# Replacements in an antibody Fv against a Bacteroidota monooxygenase

The target was an antibiotic biosynthesis monooxygenase from Bacteroidota, possibly a single domain of the full protein.

Target sequence: MITRIWHGRTAPQHADSYLEFLLTKGTEEYRQTPGNLSIRVWRKKEADCCHFYTVTEWEDLAAVKRFCGEDHERAVYYPEDEGVLLEFEPRVKHFETYTVSKD

The modelled site lay mostly in loops, at target R74 to Y78, E82 to L86 and F88, with E29, C68 and P79 contributed by helices. The binder was an antibody Fv. Its residues are marked heavy or light and numbered sequentially along each chain.

Starting design: VH: EVQLVESGGGVVQPGGSLRLSCAASGFTLSRRRMHWVRQAPGKGLEWVSVINGPSGETYYADSVKGRFSISRDDSKNSLYLQMNSLRTEDTALYYCAKPTMIVDRRRGYIHFAMDVWGQGTTVTVSS VL: QSVLTQPPSASGTPGQRVTISCSGSSSNFEDSAINWYQQLPGTAPKLLIYSDDKRPSGVPDRFSGSKSGTSASLAISGLQSEDEADYYCAAWVDQKTWVFGGGTKLTVL

Predicted complex (target, then binder):
Amino acid sequence: MITRIWHGRTAPQHADSYLEFLLTKGTEEYRQTPGNLSIRVWRKKEADCCHFYTVTEWEDLAAVKRFCGEDHERAVYYPEDEGVLLEFEPRVKHFETYTVSKD
Amino acid sequence: EVQLVESGGGVVQPGGSLRLSCAASGFTLSRRRMHWVRQAPGKGLEWVSVINGPSGETYYADSVKGRFSISRDDSKNSLYLQMNSLRTEDTALYYCAKPTMIVDRRRGYIHFAMDVWGQGTTVTVSS
Amino acid sequence: QSVLTQPPSASGTPGQRVTISCSGSSSNFEDSAINWYQQLPGTAPKLLIYSDDKRPSGVPDRFSGSKSGTSASLAISGLQSEDEADYYCAAWVDQKTWVFGGGTKLTVL
Repeated sequence: MITRIWHGRTAPQHADSYLEFLLTKGTEEYRQTPGNLSIRVWRKKEADCCHFYTVTEWEDLAAVKRFCGEDHERAVYYPEDEGVLLEFEPRVKHFETYTVSKD
Repeated sequence: EVQLVESGGGVVQPGGSLRLSCAASGFTLSRRRMHWVRQAPGKGLEWVSVINGPSGETYYADSVKGRFSISRDDSKNSLYLQMNSLRTEDTALYYCAKPTMIVDRRRGYIHFAMDVWGQGTTVTVSS
Repeated sequence: QSVLTQPPSASGTPGQRVTISCSGSSSNFEDSAINWYQQLPGTAPKLLIYSDDKRPSGVPDRFSGSKSGTSASLAISGLQSEDEADYYCAAWVDQKTWVFGGGTKLTVL
């Protein structure tokens, strides 16, 4: 299982509208990609900016590549990000993920 | 229709100052990455400066750093270039330009293309 | 710093195929998408090719782009007299700046 984490920042005044974008259109391609297991959005408001993370779980690396192509570490952006994101980080992080049962 | 119109060019002596303006219409400039690009007579295109849309961060070519300042006025939907300590080598036609973000899934990265250019405004620095 | 190198001039006769090369430093060129701009005499630059090989709406299909390794090319087939212009390759680098080639003056004989 692979976790892919994308990070982005907005100005504070865009914190709510960008969250709504991520909860709808901004995560639609994840939902539609075979082998995607889960999608979470983390948000952290700070004085000068708002941080966002999309935290997605995938069956394997092949599933991630179905979403974003062979160079799977490159970030995916949308036209709606222009004028809202403070920067466009070019790379995203991937982690081997192991579930620990609470039972 | 998206348009960019530059103004404020003229003739100035070395060491002088000029302020260029770029009026934008058909889009909101304040959230857009915007550039100045210049072209000396008979020469090629040279990138001069950028202002990042939401953050307002600015970057400059080494040839103008410390002498030029890019800014914008959201109420007038306008971009500016303040040019100080002008030199004869700053003589050029100055364009403002708007990039558009392109997502190319074949290559797995984003990039930009300058899809709208103004007509330019001429700056002549001579004694 | 990245530099994009173009031949200073190129020429052809009407109907011919002409290519214009663009080469860059290996550190930034292989990861950068290459755009091409056409500048007709006395006019502002116009986006001709983006993403190495894509044409904006309204650009004829006789203009084509390609990129391989450290080199990119603009090809013009069926050369016409109105294609006489300056052509610039360009890249967006380090999320900050544009780098332009020195330009190629195309003469149609």

All structures and effects on binding described here were computed by a prediction model, and none was measured in a laboratory. The starting design could not be placed reliably on the target.

## The heavy-chain loops

Design 1 carried heavy P54Y + Y109F, in CDR-H2 and CDR-H3. Its predicted binding came out as a loss relative to the starting design. One replacement exchanged a rigid proline for a large aromatic side chain, and the other removed a hydroxyl. Neither sequence had a dependable pose, so contacts could not explain the loss. Both replacements were dropped.

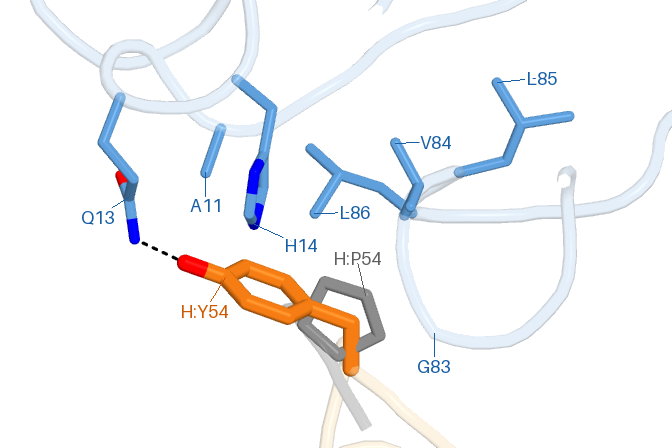
Heavy P54Y near target H14 and G83 to L86, with the old side chain gray, the new one orange and target residues blue. In every panel, a dashed line is a polar contact in that particular model; a bond that most other predictions lack is treated as absent in the text.

Design 2, heavy E57K in CDR-H2, showed better predicted binding. The Fv now took a defined position on the target, although heavy K57 itself made no consistent contact. Reversing the charge may have suited a site bearing the acidic target residues E29 and E82, but no direct pairing supported that inference. This became the best design so far.

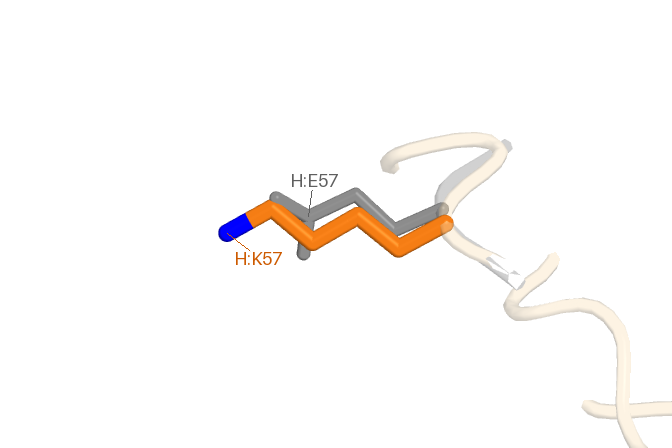
Heavy E57K, with no target residue near enough to draw.

## CDR-H3 and the target's charged residues

In design 3, heavy R106K appeared in the model to leave the Fv no better or worse at binding. Neither arginine nor lysine engaged the target consistently, and the positive charge was conserved. Neighbouring heavy R105 picked up packing against target V76 without evident benefit. Heavy R106 stayed.

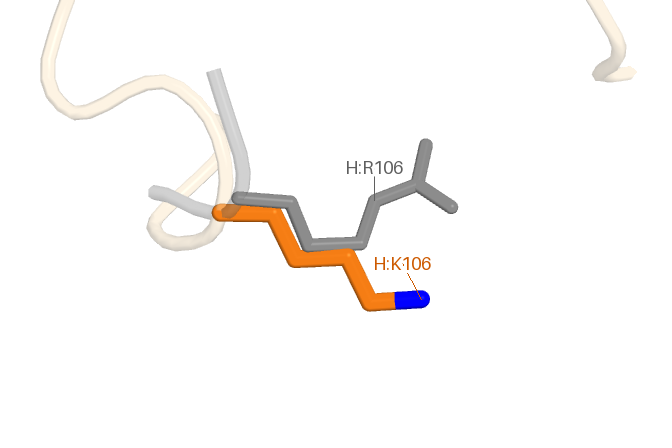
Heavy R106K, with no target residue in drawing range.

According to the prediction, design 4, heavy M101K + G108Q, bound far worse than the best design so far. Heavy M101 had rested against target P79, E82 and F88 and made a backbone hydrogen bond to E82, while heavy G108 had only grazed target R74. The variant had no reliable pose. A charged lysine may have been a poor substitute for nonpolar packing, but glutamine also added bulk in place of a flexible glycine, and the two effects could not be separated. The pair was discarded.

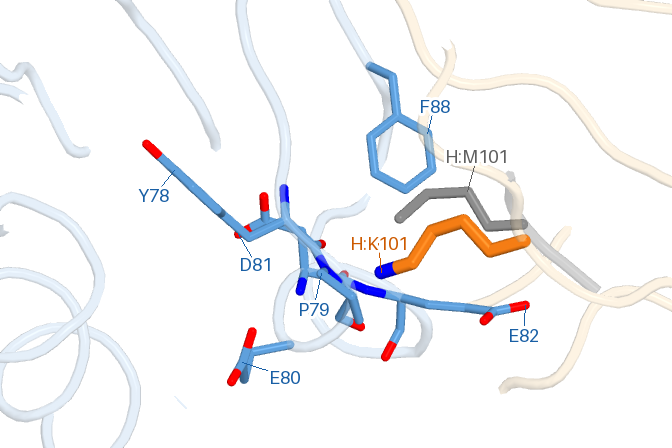
Heavy M101K laid onto the earlier design's pose, among target Y78 to E82 and F88.

For design 5, heavy R105S, the computed result was a large loss in binding relative to the best design so far. The arginine had formed a salt bridge with target E29 and lain against target Y78. With serine, the model could no longer settle the Fv on the target. A short, neutral side chain presumably supplied neither the reach nor the charge for those contacts, so arginine was retained.

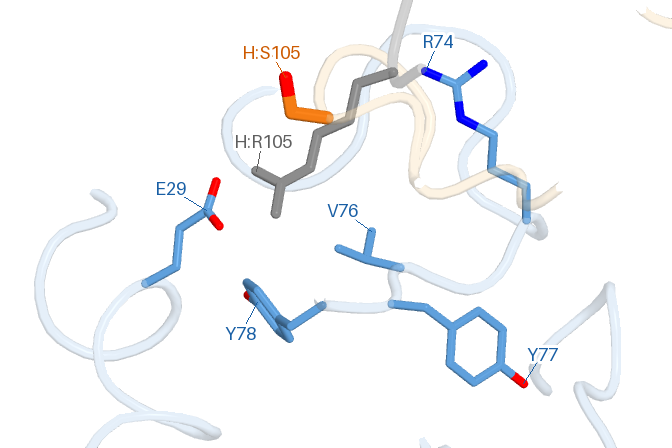
Heavy R105S laid onto the earlier design's pose, with target E29, R74 and V76 to Y78.

Design 6, heavy T100K, showed essentially unchanged predicted binding. Threonine had brushed target E82, but lysine made no lasting contact despite its complementary charge. Elsewhere, light Q95 gained packing against target P90. Placing a base near an acid had not been enough to produce a salt bridge, and the replacement was not kept.

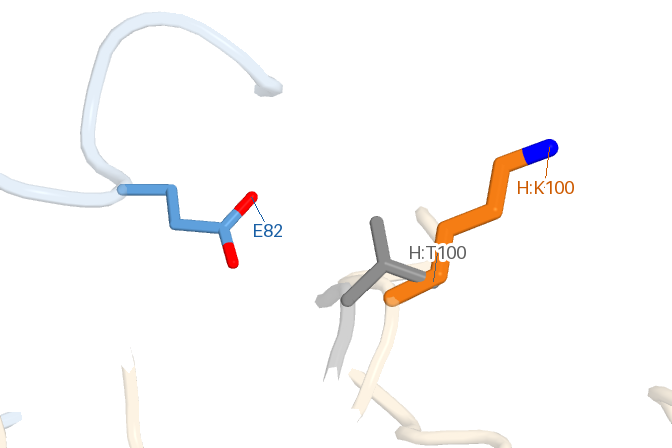
Heavy T100K beside target E82.

## CDR-H1 and CDR-H2 along the target loop

In the model, design 7, heavy R31K + P54L, appeared to leave the Fv far worse at binding. Heavy R31 in CDR-H1 had leaned on target G83 and hydrogen-bonded to its backbone. Heavy P54 in CDR-H2 had fitted against target G83, L85 and L86. After the replacements, no trustworthy pose remained. Lysine lacks arginine's broad hydrogen-bonding group, and leucine lacks proline's compact, backbone-restraining ring, so either could have been responsible. Neither was carried forward.

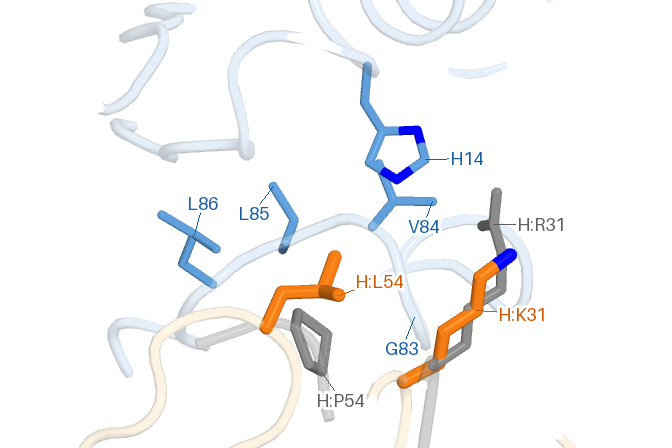
Heavy R31K + P54L with target H14 and G83 to L86.

Design 8, heavy N52L, was predicted to bind worse than the best design so far. The asparagine had made only marginal contact with target L86, yet the leucine variant could not be placed with confidence. That faint contact did not explain the loss, though the polar amide may have helped shape CDR-H2. Heavy N52 stayed.

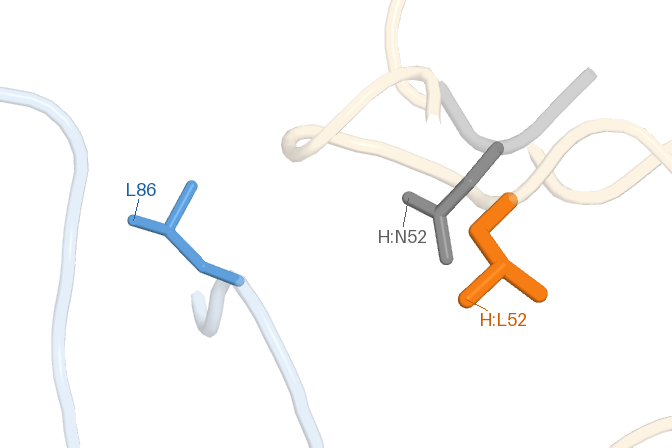
Heavy N52L next to target L86.

## Around target E82, F88 and R74

Design 9 combined heavy R32Y + F112W, and its predicted binding was a gain over the best design so far. In CDR-H1, tyrosine packed against target E82 as arginine had. In CDR-H3, phenylalanine had only skimmed target E82 and F88, whereas tryptophan sat firmly against F88. The larger ring system plausibly closed a gap, although neither replacement was tested alone and the credit could not be divided. Both were carried forward alongside heavy E57K.

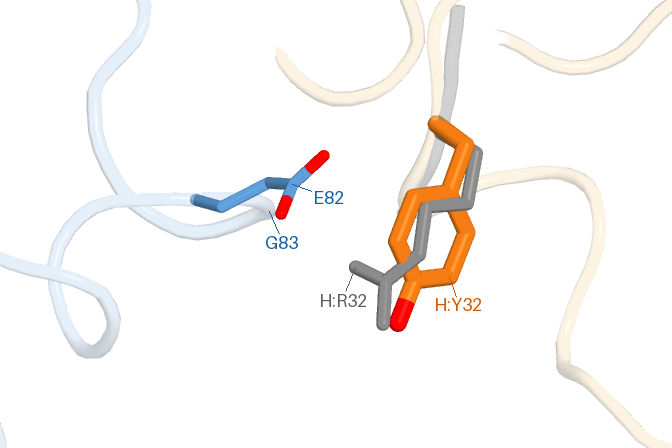
Heavy R32Y with target E82 and G83.

Design 10, heavy T100V, showed about the same computed binding. Valine resembles threonine in shape, with a methyl in place of the hydroxyl, and it kept the same glancing contact with target E82. The hydroxyl therefore seemed to contribute little. The best design so far was unchanged.

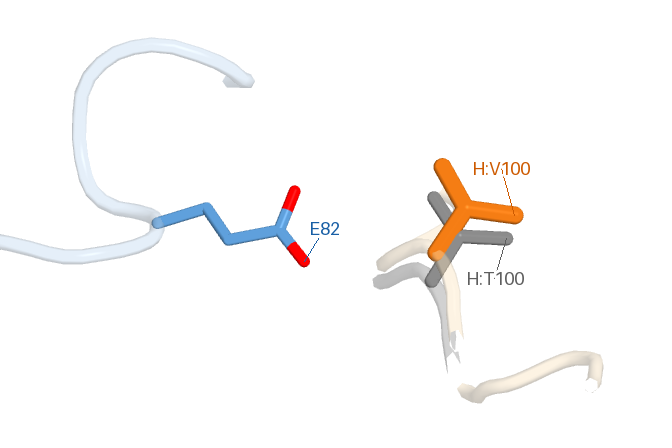
Heavy T100V near target E82.

In design 11, heavy R107Y appeared to leave the modelled Fv worse at binding. A backbone hydrogen bond between heavy R107 and target R74 gave way to a faint contact, and heavy V103 lost its packing against target Y77. Because the losses involved the backbone and another residue, the tyrosine had probably shifted how CDR-H3 lay on the target. It was not kept.

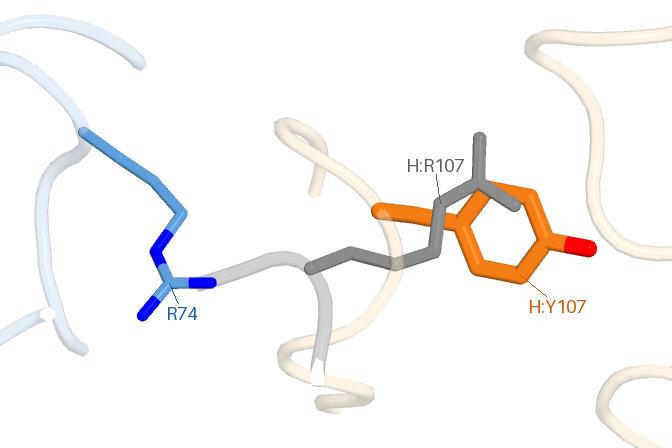
Heavy R107Y beside target R74.

According to the prediction, design 12, heavy W112Y + light Q95I, bound worse than the best design so far. The smaller tyrosine only just reached target F88, where tryptophan had packed. In CDR-L3, isoleucine lost the glutamine's tenuous contacts with target F88 and P90. The backbone hydrogen bond between heavy R107 and target R74 also disappeared. The result was consistent with a preference for a large ring at heavy position 112, but did not isolate it. Both replacements were dropped.

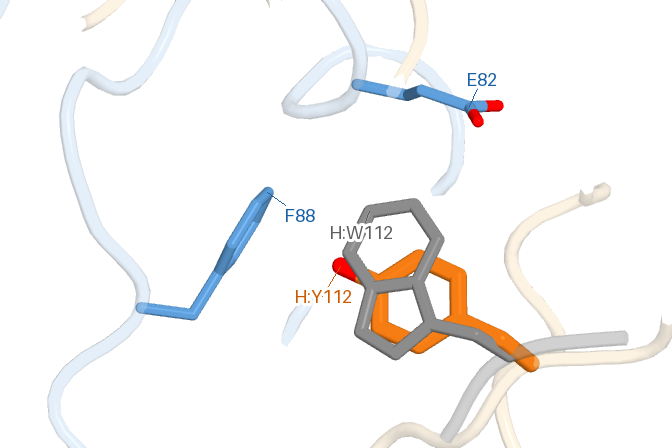
Heavy W112Y with target E82 and F88.

For design 13, heavy R33Y in CDR-H1, the computed result was a gain in binding over the best design so far. Tyrosine, like arginine, made only passing contact with target F88. The differences lay nearby: heavy N52 gained a hydrogen bond to the backbone of target L86, while heavy R31 stopped packing against target G83. The benefit may thus have been indirect, through a small resettling of CDR-H1 and CDR-H2. The replacement was carried forward.

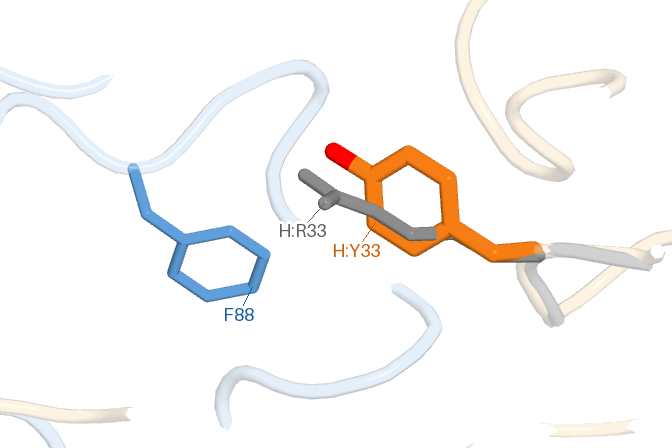
Heavy R33Y near target F88.

## CDR-H3 and neighbouring CDR-L3

Design 14, heavy G108R, showed no appreciable change in predicted binding. Glycine had lain at the fringe of target C68, R74, A75 and V76. Arginine formed a salt bridge with target E29, hydrogen-bonded to the backbone of target F67 and packed against target C68 and V76. These added contacts did not account for the flat result, and the cost of ordering a long side chain or losing glycine's backbone freedom may have offset them. Glycine stayed.

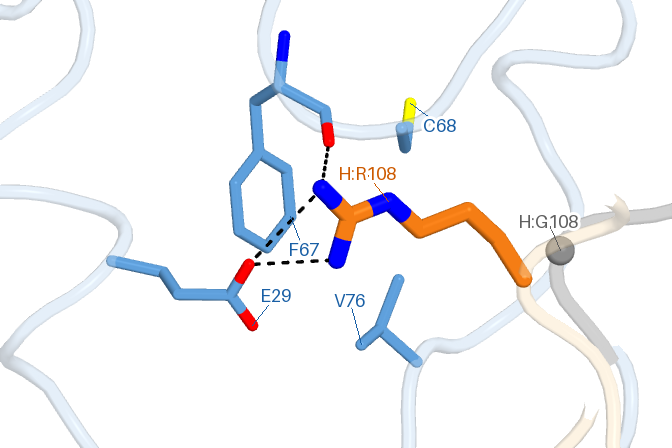
Heavy G108R among target E29, F67, C68 and V76.

Design 15 repeated heavy T100V, now with heavy Y33 present, and in the model it again left the Fv no better or worse at binding. Both threonine and valine remained at the edge of target E82. Together with the lysine result, this suggested a tolerant position that added little to the interface. Threonine was retained.

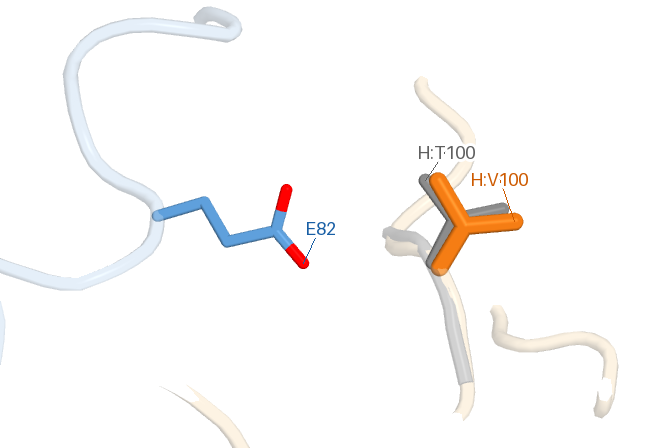
Heavy T100V alongside target E82.

Design 16, heavy M101Y + G108E, was predicted to bind far worse than the best design so far. Methionine had packed against target P79, E82 and F88, and glycine had skirted target C68 and R74 to V76, but the variant had no dependable pose. A rigid ring may have fitted poorly where flexible methionine had lain, and glutamate may have been repelled by target E29, which arginine had reached from that position. Neither explanation was isolated, and the pair was discarded.

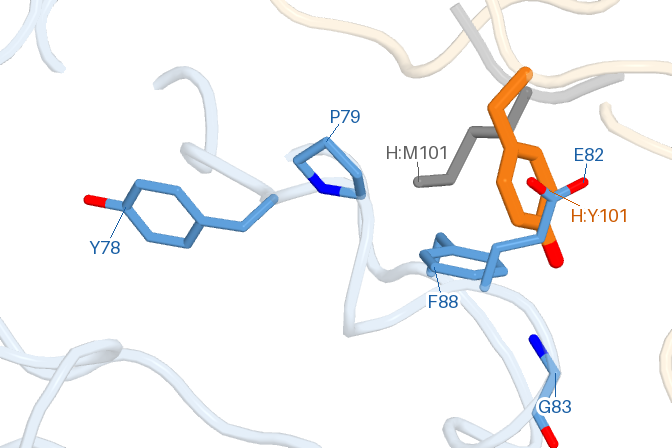
Heavy M101Y laid onto the earlier design's pose, with target Y78, P79, E82, G83 and F88.

For design 17, light W92D in CDR-L3, predicted binding came out level with the best design so far. Neither tryptophan nor aspartate held a contact with the target, which probably explained why so drastic a change in size and charge mattered so little. It was not adopted.

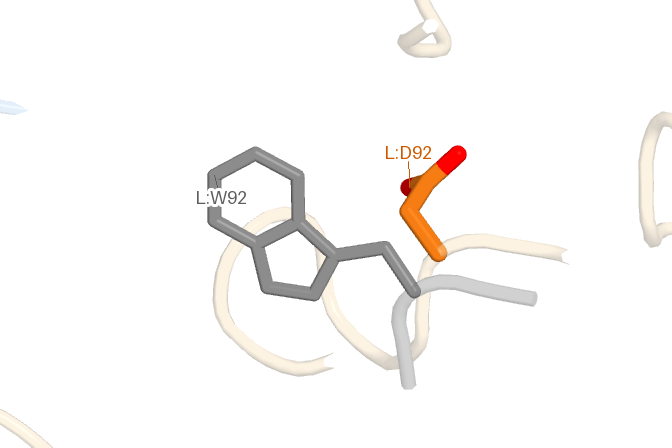
Light W92D, with no target residue close enough to show.

Design 18, heavy M101Q, showed far poorer predicted binding. Where methionine had supplied packing against target P79, E82 and F88 and a backbone hydrogen bond to E82, glutamine left the Fv without a reliable pose. Glutamine is similar in length but polar, so this single replacement suggested that methionine's nonpolar character mattered. The lysine and tyrosine variants fitted a need for a flexible, nonpolar side chain, although each had carried a second replacement. Methionine stayed.

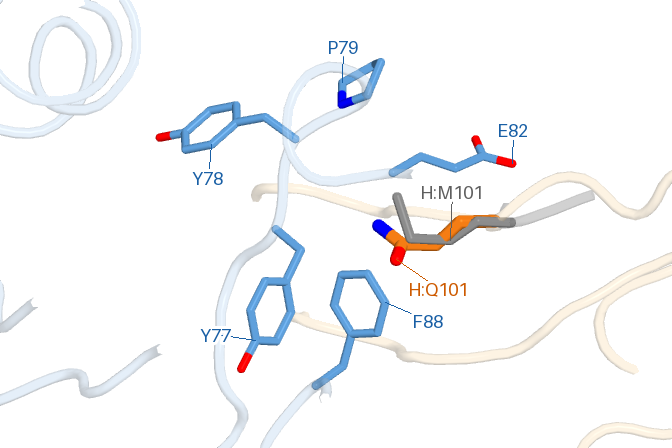
Heavy M101Q among target Y77, Y78, P79, E82 and F88.

## The interface as a whole

The overall best was design 13, carrying heavy R32Y + R33Y + E57K + F112W and an unchanged light chain. Its predicted binding was far better than that of the starting design, and its interface was modelled with moderate confidence.

Final design: VH: EVQLVESGGGVVQPGGSLRLSCAASGFTLSRYYMHWVRQAPGKGLEWVSVINGPSGKTYYADSVKGRFSISRDDSKNSLYLQMNSLRTEDTALYYCAKPTMIVDRRRGYIHWAMDVWGQGTTVTVSS VL: QSVLTQPPSASGTPGQRVTISCSGSSSNFEDSAINWYQQLPGTAPKLLIYSDDKRPSGVPDRFSGSKSGTSASLAISGLQSEDEADYYCAAWVDQKTWVFGGGTKLTVL

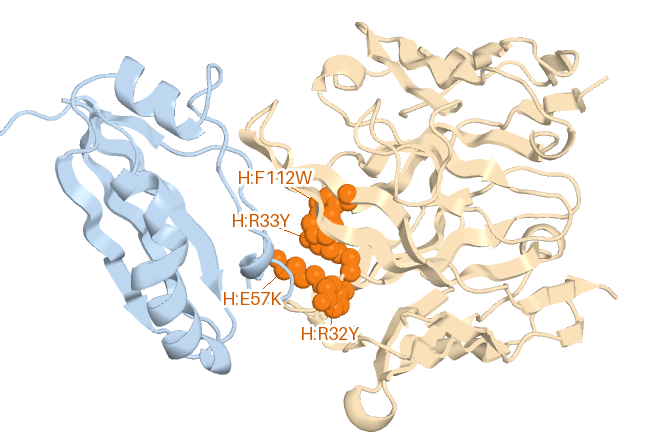
The whole final complex, with the target pale blue, the binder pale orange and side chains that differ from the start as orange spheres.

The predictions favoured an interface carried by CDR-H3. Single replacements most strongly supported flexible, nonpolar heavy M101 against target P79, E82 and F88, and long, positive heavy R105 paired with target E29. Arginine was also preferred to tyrosine at heavy position 107, beside target R74. Around these, nonpolar heavy V103 and I110 covered target Y77, Y78 and F88, the large ring of heavy W112 met F88, and heavy Y109 lay against R74.

Along target E82 to F88, the favoured design had tyrosines at heavy positions 32 and 33, a hydrogen-bonding amide at heavy N52, and compact heavy P54 and S55. Lysine was preferred to glutamate at heavy position 57, outside direct contact. Light D31 added a salt bridge with target R74, and light Q95 a hydrogen bond to the backbone of target F88.

The predictions argued against a polar side chain at heavy position 101, a short neutral one at 105 and leucine at 52. Less certainly, because those replacements came in pairs, they also disfavoured bulk at heavy positions 54 and 101 and a smaller ring at 112. Replacements at heavy T100, heavy R106 and light W92 brought no predicted gain, and neither did the extra contacts of heavy G108R.